# Mutations in a minibinder against ribosomal silencing factor RsfS

The target is ribosomal silencing factor RsfS from a Planctomycetota bacterium.

Target sequence: MTSFSSRDLALHTVRLALDKGGEDVRLLQLPKGNGVADFVVIVSGRSDRNVHAIVQGIYSFCKQHHVPRMPVEGESGWMLVDCIDVIVHAFDEEKRALYDIEHLWPLARQIAYDKELKTLVDPDKAIAE

Starting binder sequence: MSEEELKELFKGNEYLREEYEELEPLKEAAKTPRYKKIIEFLKEKIVEEAKKEKEEREKEEKQ

Modelled complex:
Amino acid sequence: MTSFSSRDLALHTVRLALDKGGEDVRLLQLPKGNGVADFVVIVSGRSDRNVHAIVQGIYSFCKQHHVPRMPVEGESGWMLVDCIDVIVHAFDEEKRALYDIEHLWPLARQIAYDKELKTLVDPDKAIAE
Amino acid sequence: MSEEELKELFKGNEYLREEYEELEPLKEAAKTPRYKKIIEFLKEKIVEEAKKEKEEREKEEKQ
Repeated sequence: MTSFSSRDLALHTVRLALDKGGEDVRLLQLPKGNGVADFVVIVSGRSDRNVHAIVQGIYSFCKQHHVPRMPVEGESGWMLVDCIDVIVHAFDEEKRALYDIEHLWPLARQIAYDKELKTLVDPDKAIAE
Repeated sequence: MSEEELKELFKGNEYLREEYEELEPLKEAAKTPRYKKIIEFLKEKIVEEAKKEKEEREKEEKQ
């Protein structure tokens, strides 16, 4: 059984969103005590199918690694997967611009994940002992 | 904010009113408290936007 810190889980969801062809991925660290999550990930899908693939891919990763999660929710153009400490929102371009949820938390810290992704250990590859 | 206050706030701004009203069915269908909370934050954001536009309209009317 693998246990991730909330930050490592968030980084894995970013990696998976990018791997599934997600665009403009943003990682936000929310202030403590916000009542929502430790991190929020926002990603654009290129189509309704891509939005579904992103959230389903993240859900399946969490299930495989025994990460607590809720069923995927949402509808066309906006879907989410709630992994308790990390919530991933996938939008089509239109809905992302419309709702602009990434600005709901003015005190959130935008995480520059590029460097951290390079050192992130993929648990599906690292377990070959 | 009351329903009467919301109606007055959205007067003359049908785009914001429609956006606000679109979110209510989503909130009712949402299964998790956290999705409901995000939708409520969006509704609050729309109200703040509408307040800013109302303030701009009132400044122009005084000129």

All structures and outcomes here are computed predictions, and none has been confirmed by experiment.

## p.Leu23Tyr, p.Leu26Phe, p.Ala30Thr and p.Ile39Leu

Two leucines in binder helix 2 become aromatic, alongside smaller changes in the following loop and helix 3. The starting design has no reliable placement on the target, so its contacts are unknown. Predicted binding is weaker, and the starting design remains the parent. The variant's placement is also uncertain, leaving the decline unexplained.

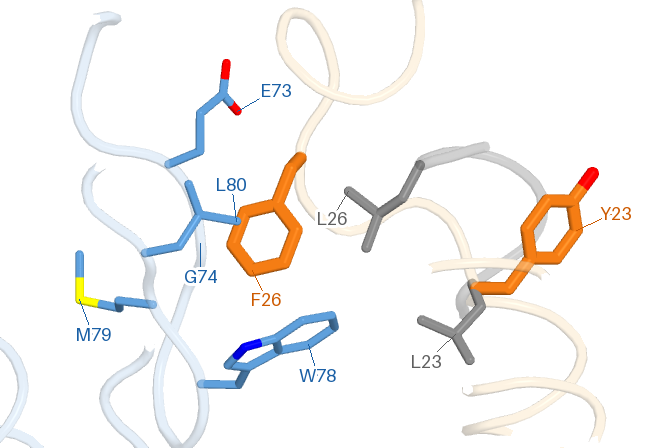
Superimposed binders show p.Leu26Phe and p.Leu23Tyr near target Glu73, Trp78 and Leu80, with old side chains gray, new ones orange and target residues blue. The close-ups each come from a single predicted structure, whose polar contacts are dashed; the text goes by what most predictions agree on, which may be fewer bonds.

## p.Leu26Glu, p.Arg34Gln, p.Lys37Met and p.Ile38Arg

These mutations redistribute charge across binder helices 2 and 3, at positions with no assignable contacts. The set is computed to be unfavorable and is dropped. Neither design docks convincingly, so no structural reason can be given.

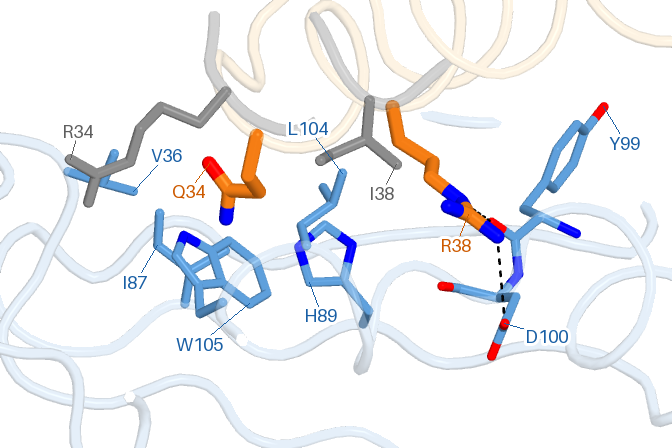
An overlay shows p.Arg34Gln and p.Ile38Arg near target Val36, Ile87, His89 and Trp105.

## p.Glu19Thr and p.Thr32Asn

Binder Glu19 lies in helix 2 and Thr32 in the loop, both without known partners. Predicted binding is far stronger, and this variant becomes the parent.

The binder now adopts a defined position. Its Thr19 rests against target Leu98 and Tyr99, while its Asn32 hydrogen-bonds to target Asp82 and, through the backbone, to Glu73. Removing a charge beside nonpolar residues may help, as may offering an amide to a carboxylate, but the effects cannot be separated.

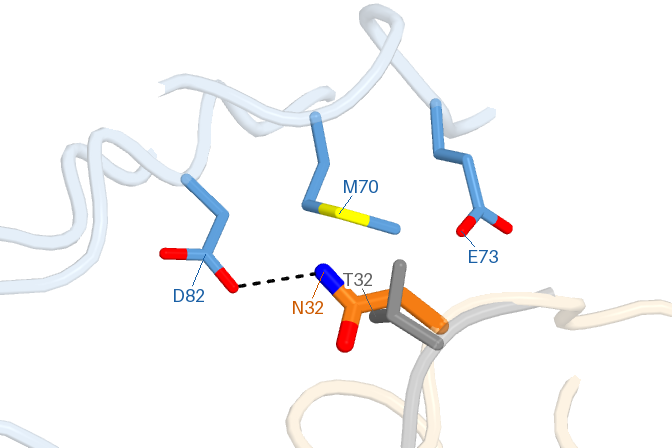
The p.Thr32Asn site is shown with target Met70, Glu73 and Asp82.

## p.Glu22Tyr, p.Leu26Lys, p.Asn32His and p.Arg34His

In the parent, Glu22 pairs with target Lys95 and hydrogen-bonds to Tyr99, while Leu26 lies against target Glu75 and Trp78. Binder Asn32 and Arg34 both engage target Asp82, and the arginine also reaches target Val36, Ile84 and Ile87.

The mutations are predicted to impair binding severely and are discarded. No dependable binding mode remains, plausibly because several polar links and a nonpolar contact are disturbed together.

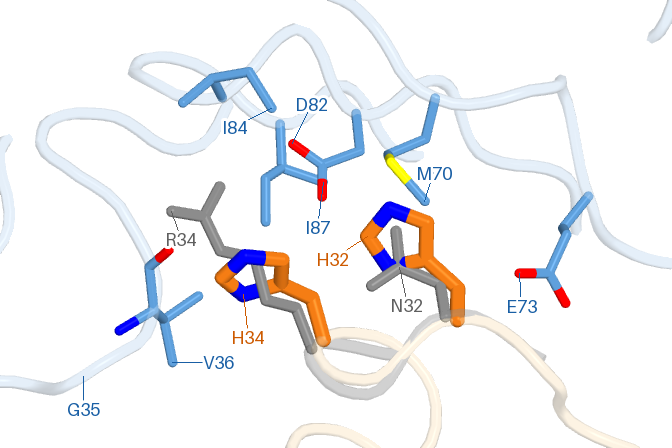
Superimposed designs show p.Arg34His and p.Asn32His near target Val36, Glu73 and Asp82.

## p.Tyr35Phe, p.Lys37Val, p.Phe41Ala and p.Leu42Val

Along binder helix 3, Tyr35 contacts target Glu73, Trp78 and Leu80, and Lys37 grazes the target around Val36. Binder Phe41 and Leu42 meet target Leu104, with Leu42 also touching target Trp78, Tyr99 and Ile101. The variant is superior by the score and replaces the parent.

Phe35 keeps the tyrosine's partners and adds target Gly74. Binder Val37 makes no lasting contact, Ala41 still meets target Leu104, and Val42 retains target Trp78 and Tyr99. Smaller side chains may let helix 2 settle closer: binder Leu23 now reaches target Trp78, although binder Glu22 loses its hydrogen bond.

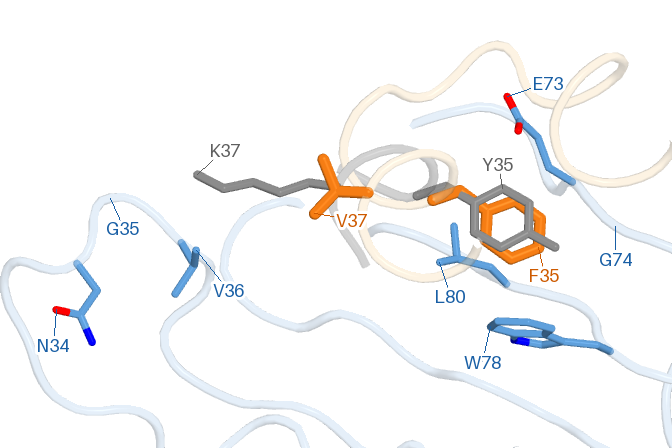
Target Val36, Glu73, Trp78 and Leu80 are drawn with p.Tyr35Phe and p.Lys37Val.

## p.Leu23Arg, p.Ala29Lys, p.Arg34Lys and p.Glu49Leu

Binder Leu23 sits against target Trp78 and Tyr99, and Arg34 pairs with target Asp82. Binder Ala29 and Glu49 have no regular partners. The combination is computed to be favorable and is carried forward.

Arg23 forms a salt bridge with target Glu75, Lys34 preserves the one with Asp82, Lys29 brushes target Glu73 and Gly74, and Leu49 meets target Leu98. The new contacts may outweigh the cost to binder Glu22, which leaves target Lys95 and approaches the like-charged Glu75.

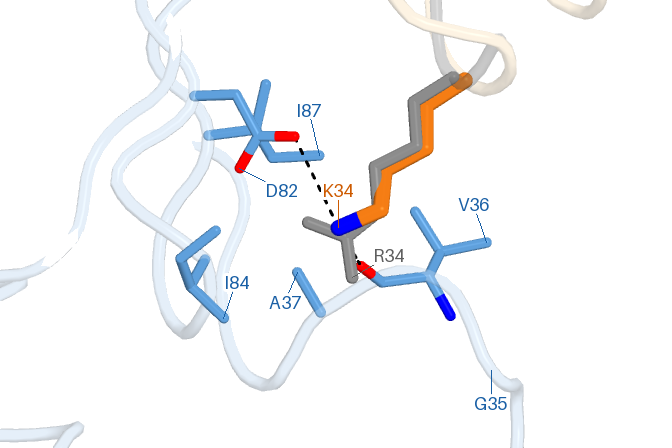
The p.Arg34Lys site appears with target Val36, Asp82, Ile84 and Ile87.

## p.Arg23Leu, p.Pro25Ala and p.Ala30Ser

Binder Arg23, paired with target Glu75, reverts to leucine. Pro25 in helix 2 has no persistent contact, and Ala30 only skims target Glu73. Predicted binding is stronger, making this variant the parent.

Leu23 returns to target Trp78 and Tyr99, Ser30 hydrogen-bonds to target Glu73, and binder Glu22 regains target Lys95. Ala25 stays off the interface, though removing proline may steady the helix. The preceding gain may therefore have owed little to Arg23.

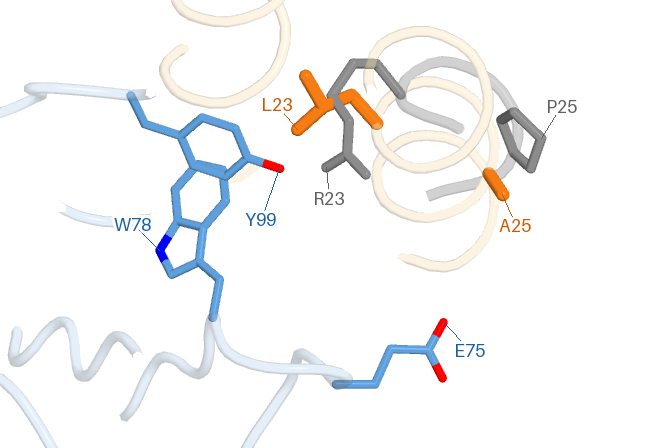
Target Glu75, Trp78 and Tyr99 accompany p.Arg23Leu and p.Pro25Ala.

## p.Leu26Phe, p.Phe35Leu, p.Ile39Met and p.Lys45Ser

Binder Leu26, Phe35 and Ile39 surround target Trp78, while Lys45 lies along target Tyr99. The variant is far inferior by the score, so the parent stands.

Phe26 still reaches the tryptophan, but Leu35 does not, and Met39 scarcely does. Even the unchanged binder Ile38 and Val42 lose it, and Ser45 hardly reaches target Tyr99. The fit around Trp78 seems to depend on shape as well as hydrophobicity.

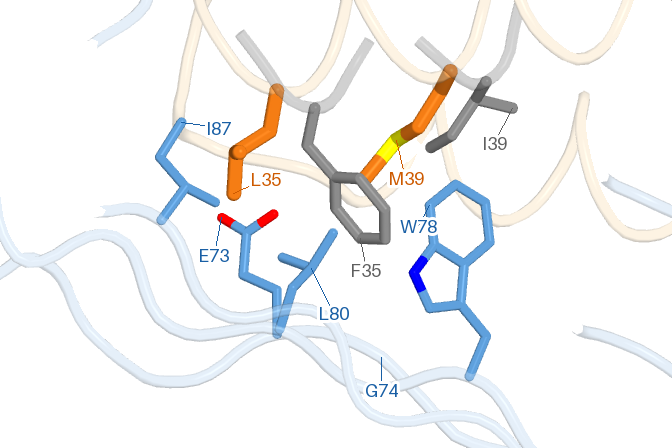
Mutations p.Phe35Leu and p.Ile39Met are shown beside target Glu73, Trp78 and Leu80.

## p.Thr19Ala, p.Ser30His, p.Phe35Leu and p.Val42Tyr

Binder Thr19 and Val42 touch target Tyr99, Ser30 bonds to target Glu73, and Phe35 and Val42 contact target Trp78. Predicted binding is much weaker, and the set is rejected. The variant cannot be placed reliably. Tyrosine may crowd the valine's site, and p.Phe35Leu again accompanies a large loss, but neither is tested alone.

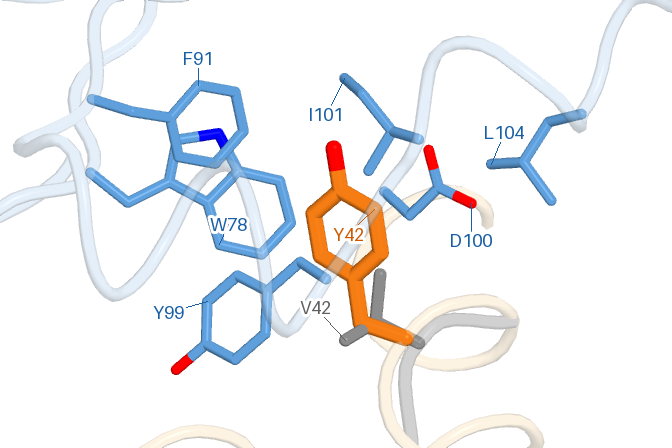
An overlay shows p.Val42Tyr among target Trp78, Tyr99, Ile101 and Leu104.

## p.Lys29His, p.Lys31Tyr, p.Lys34Leu and p.Ile38Thr

Binder Lys29 and Lys34 form salt bridges with target Glu75 and Asp82, respectively. The backbone of Lys31 bonds to target Glu73, and Ile38 contacts target Trp78, His89 and Trp105. Predicted binding is essentially unchanged, and the parent is kept.

Both salt bridges disappear, yet Tyr31 keeps the backbone bond, Leu34 still covers target Val36 and Ile87, and Thr38 retains target Trp78. The bridges may contribute little, or a new contact between binder Asn32 and target Leu80 may compensate.

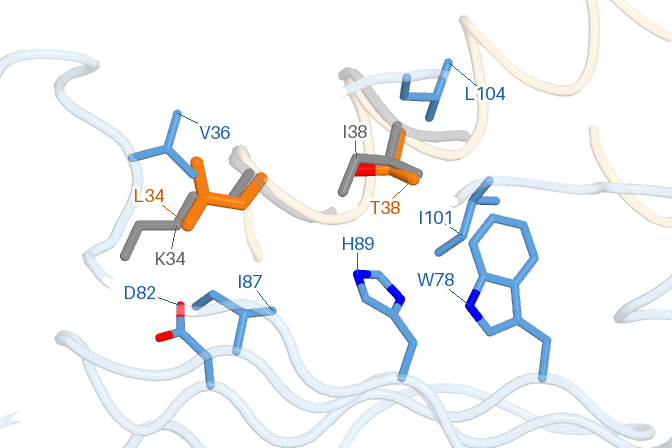
Target Val36, Trp78, Asp82 and Ile87 are drawn around p.Lys34Leu and p.Ile38Thr.

## p.Leu23Val, p.Leu26Thr, p.Asn32Lys and p.Val42Phe

Binder Leu23, Leu26 and Val42 all touch target Trp78, while Asn32 links to target Glu73 and Asp82. The set is computed to be highly unfavorable and is not retained. With no trustworthy placement, the cause is uncertain. Shorter side chains on one helix and added bulk on the other may spoil the fit, while lysine may not reproduce the asparagine's bonding geometry.

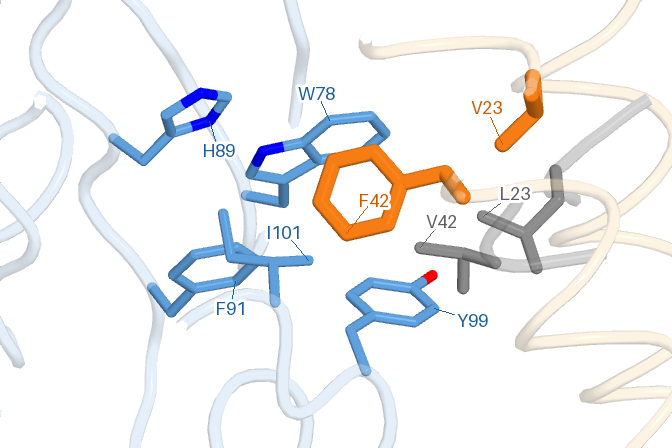
Mutations p.Val42Phe and p.Leu23Val appear with target Trp78, His89 and Tyr99.

## p.Lys11Glu, p.Lys29Arg, p.Ser30Ala and p.Lys31Glu

Binder Lys11 is a loop residue outside the interface, Lys29 pairs with target Glu75, and Ser30 and Lys31 bond to target Glu73. The variant is level with the parent by the score and is not adopted.

Arg29 maintains the salt bridge, and Glu31 keeps its backbone bond despite the neighboring like charge. Ala30 loses the serine's hydrogen bond, which suggests that this bond is dispensable here.

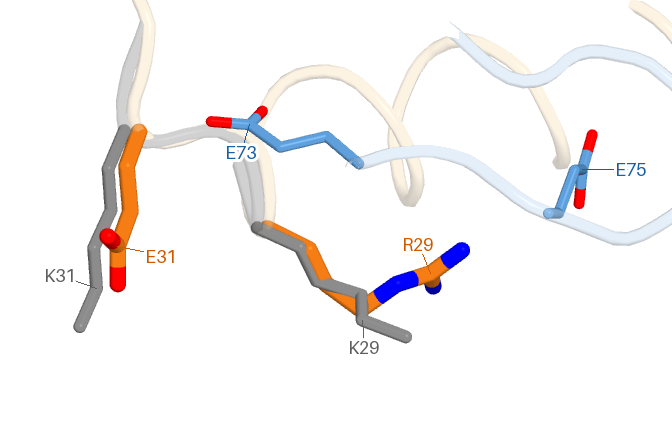
Target Glu73 and Glu75 are shown with p.Lys31Glu and p.Lys29Arg.

## p.Lys43Met, p.Glu48Ala and p.Glu55Ala

These charged residues of binder helix 3 make no sustained contact with the target. Replacing them is computed to be neutral, and the parent stays. The new side chains also find no partners, which probably explains the indifference.

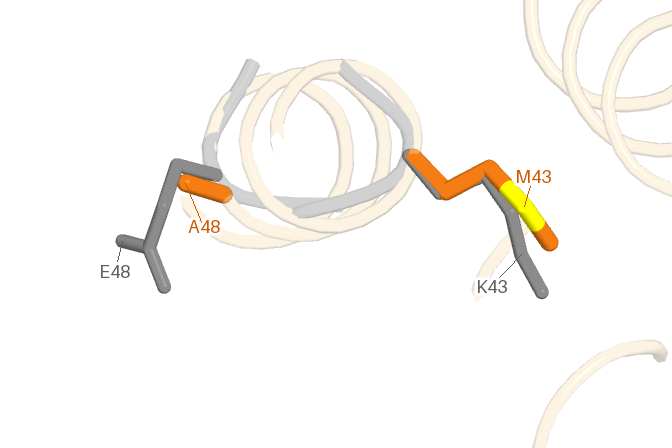
The p.Lys43Met and p.Glu48Ala sites are shown, with no target residue near enough to draw.

## p.Leu26Ile, p.Phe35Gln, p.Val42Asn and p.Leu49Phe

Binder Leu26, Phe35 and Val42 lie against target Trp78, and Leu49 lightly touches target Leu98. The mutations are predicted to impair binding and are set aside.

Ile26 and Gln35 still meet the tryptophan, but Asn42 leaves it and bonds to the backbone of target Tyr99. Binder Ile38 also loses the tryptophan, and Phe49 has no stable contact. Polar amides probably suit this nonpolar patch poorly, even with a new hydrogen bond.

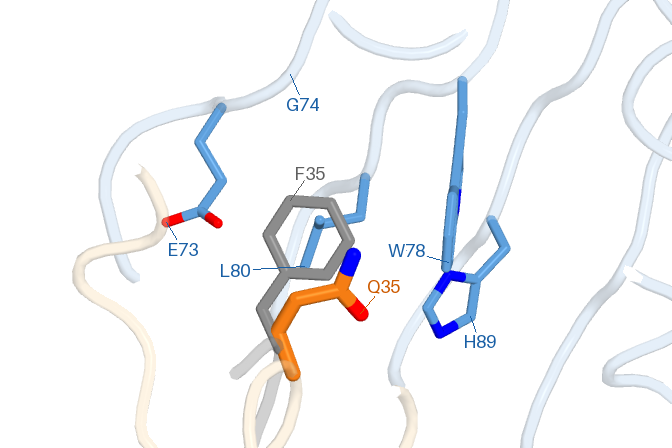
The p.Phe35Gln site is drawn with target Glu73, Trp78 and Leu80.

## p.Lys27Phe, p.Ala41Leu and p.Glu44Pro

Of these helical binder residues, only Ala41 touches the target, at Leu104. Predicted binding is about the same, so the parent is retained. Leu41 keeps that contact, while Phe27 and Pro44 stay clear of the target. Helix 2 gains contacts with target Glu75 and Ser76 without evident benefit.

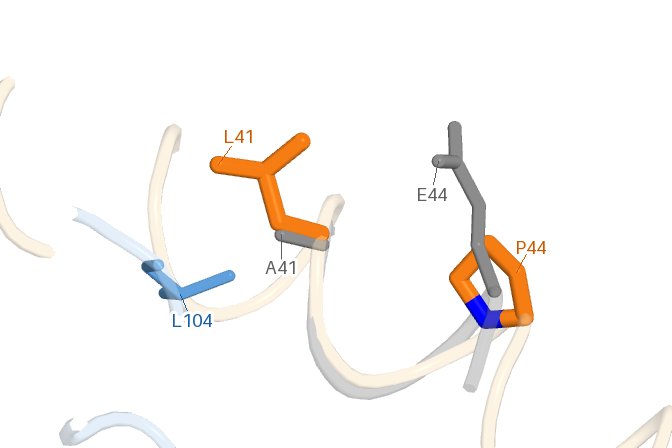
Target Leu104 is shown with p.Ala41Leu and p.Glu44Pro.

## p.Ser2Gly, p.Ala41Leu and p.Glu56Lys

Ser2 and Glu56 lie toward the binder's ends, off the interface, and Ala41 adjoins target Leu104. No appreciable change is predicted, and the parent remains. Leu41 again meets the same partner, suggesting that extra bulk there is tolerated but adds little.

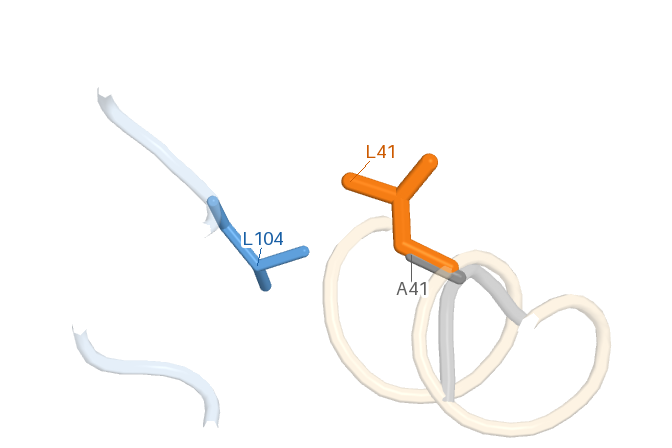
The p.Ala41Leu site appears beside target Leu104.

## The resulting design and what the predictions favor

The best design carries p.Glu19Thr, p.Pro25Ala, p.Ala29Lys, p.Ala30Ser, p.Thr32Asn, p.Arg34Lys, p.Tyr35Phe, p.Lys37Val, p.Phe41Ala, p.Leu42Val and p.Glu49Leu. Its predicted binding is far stronger than that of the starting design, and its interface is modelled with confidence.

Final binder sequence: MSEEELKELFKGNEYLRETYEELEALKEKSKNPKFKVIIEAVKEKIVELAKKEKEEREKEEKQ

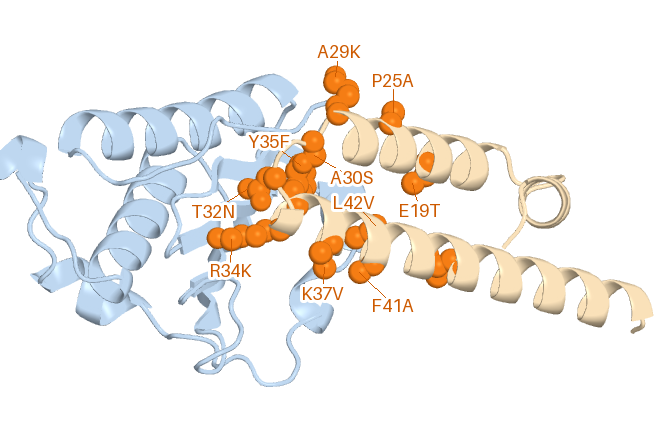
The whole complex shows the target in pale blue and the binder in pale orange, with side chains that differ from the start as orange spheres.

The predictions favor a fitted nonpolar cluster around target Trp78, built from binder Leu23, Leu26, Phe35, Ile38, Ile39 and Val42. Beside it, binder Tyr15, Thr19, Lys45 and Ile46 cover target Leu98 and Tyr99. At the edges, they favor binder Asn32 hydrogen-bonding to target Asp82, the loop backbone bonding to target Glu73, and binder Glu22 facing target Lys95.

The salt bridges of binder Lys29 and Lys34, the hydroxyl of Ser30 and the size of residue 41 appear to matter less, and position 38 tolerates threonine. The predictions disfavor variants that remove the aromatic ring at binder position 35, put an aromatic or polar side chain at 42, or replace Leu26 or Asn32. Because every mutation comes in combination with others, these preferences for individual positions remain inferences.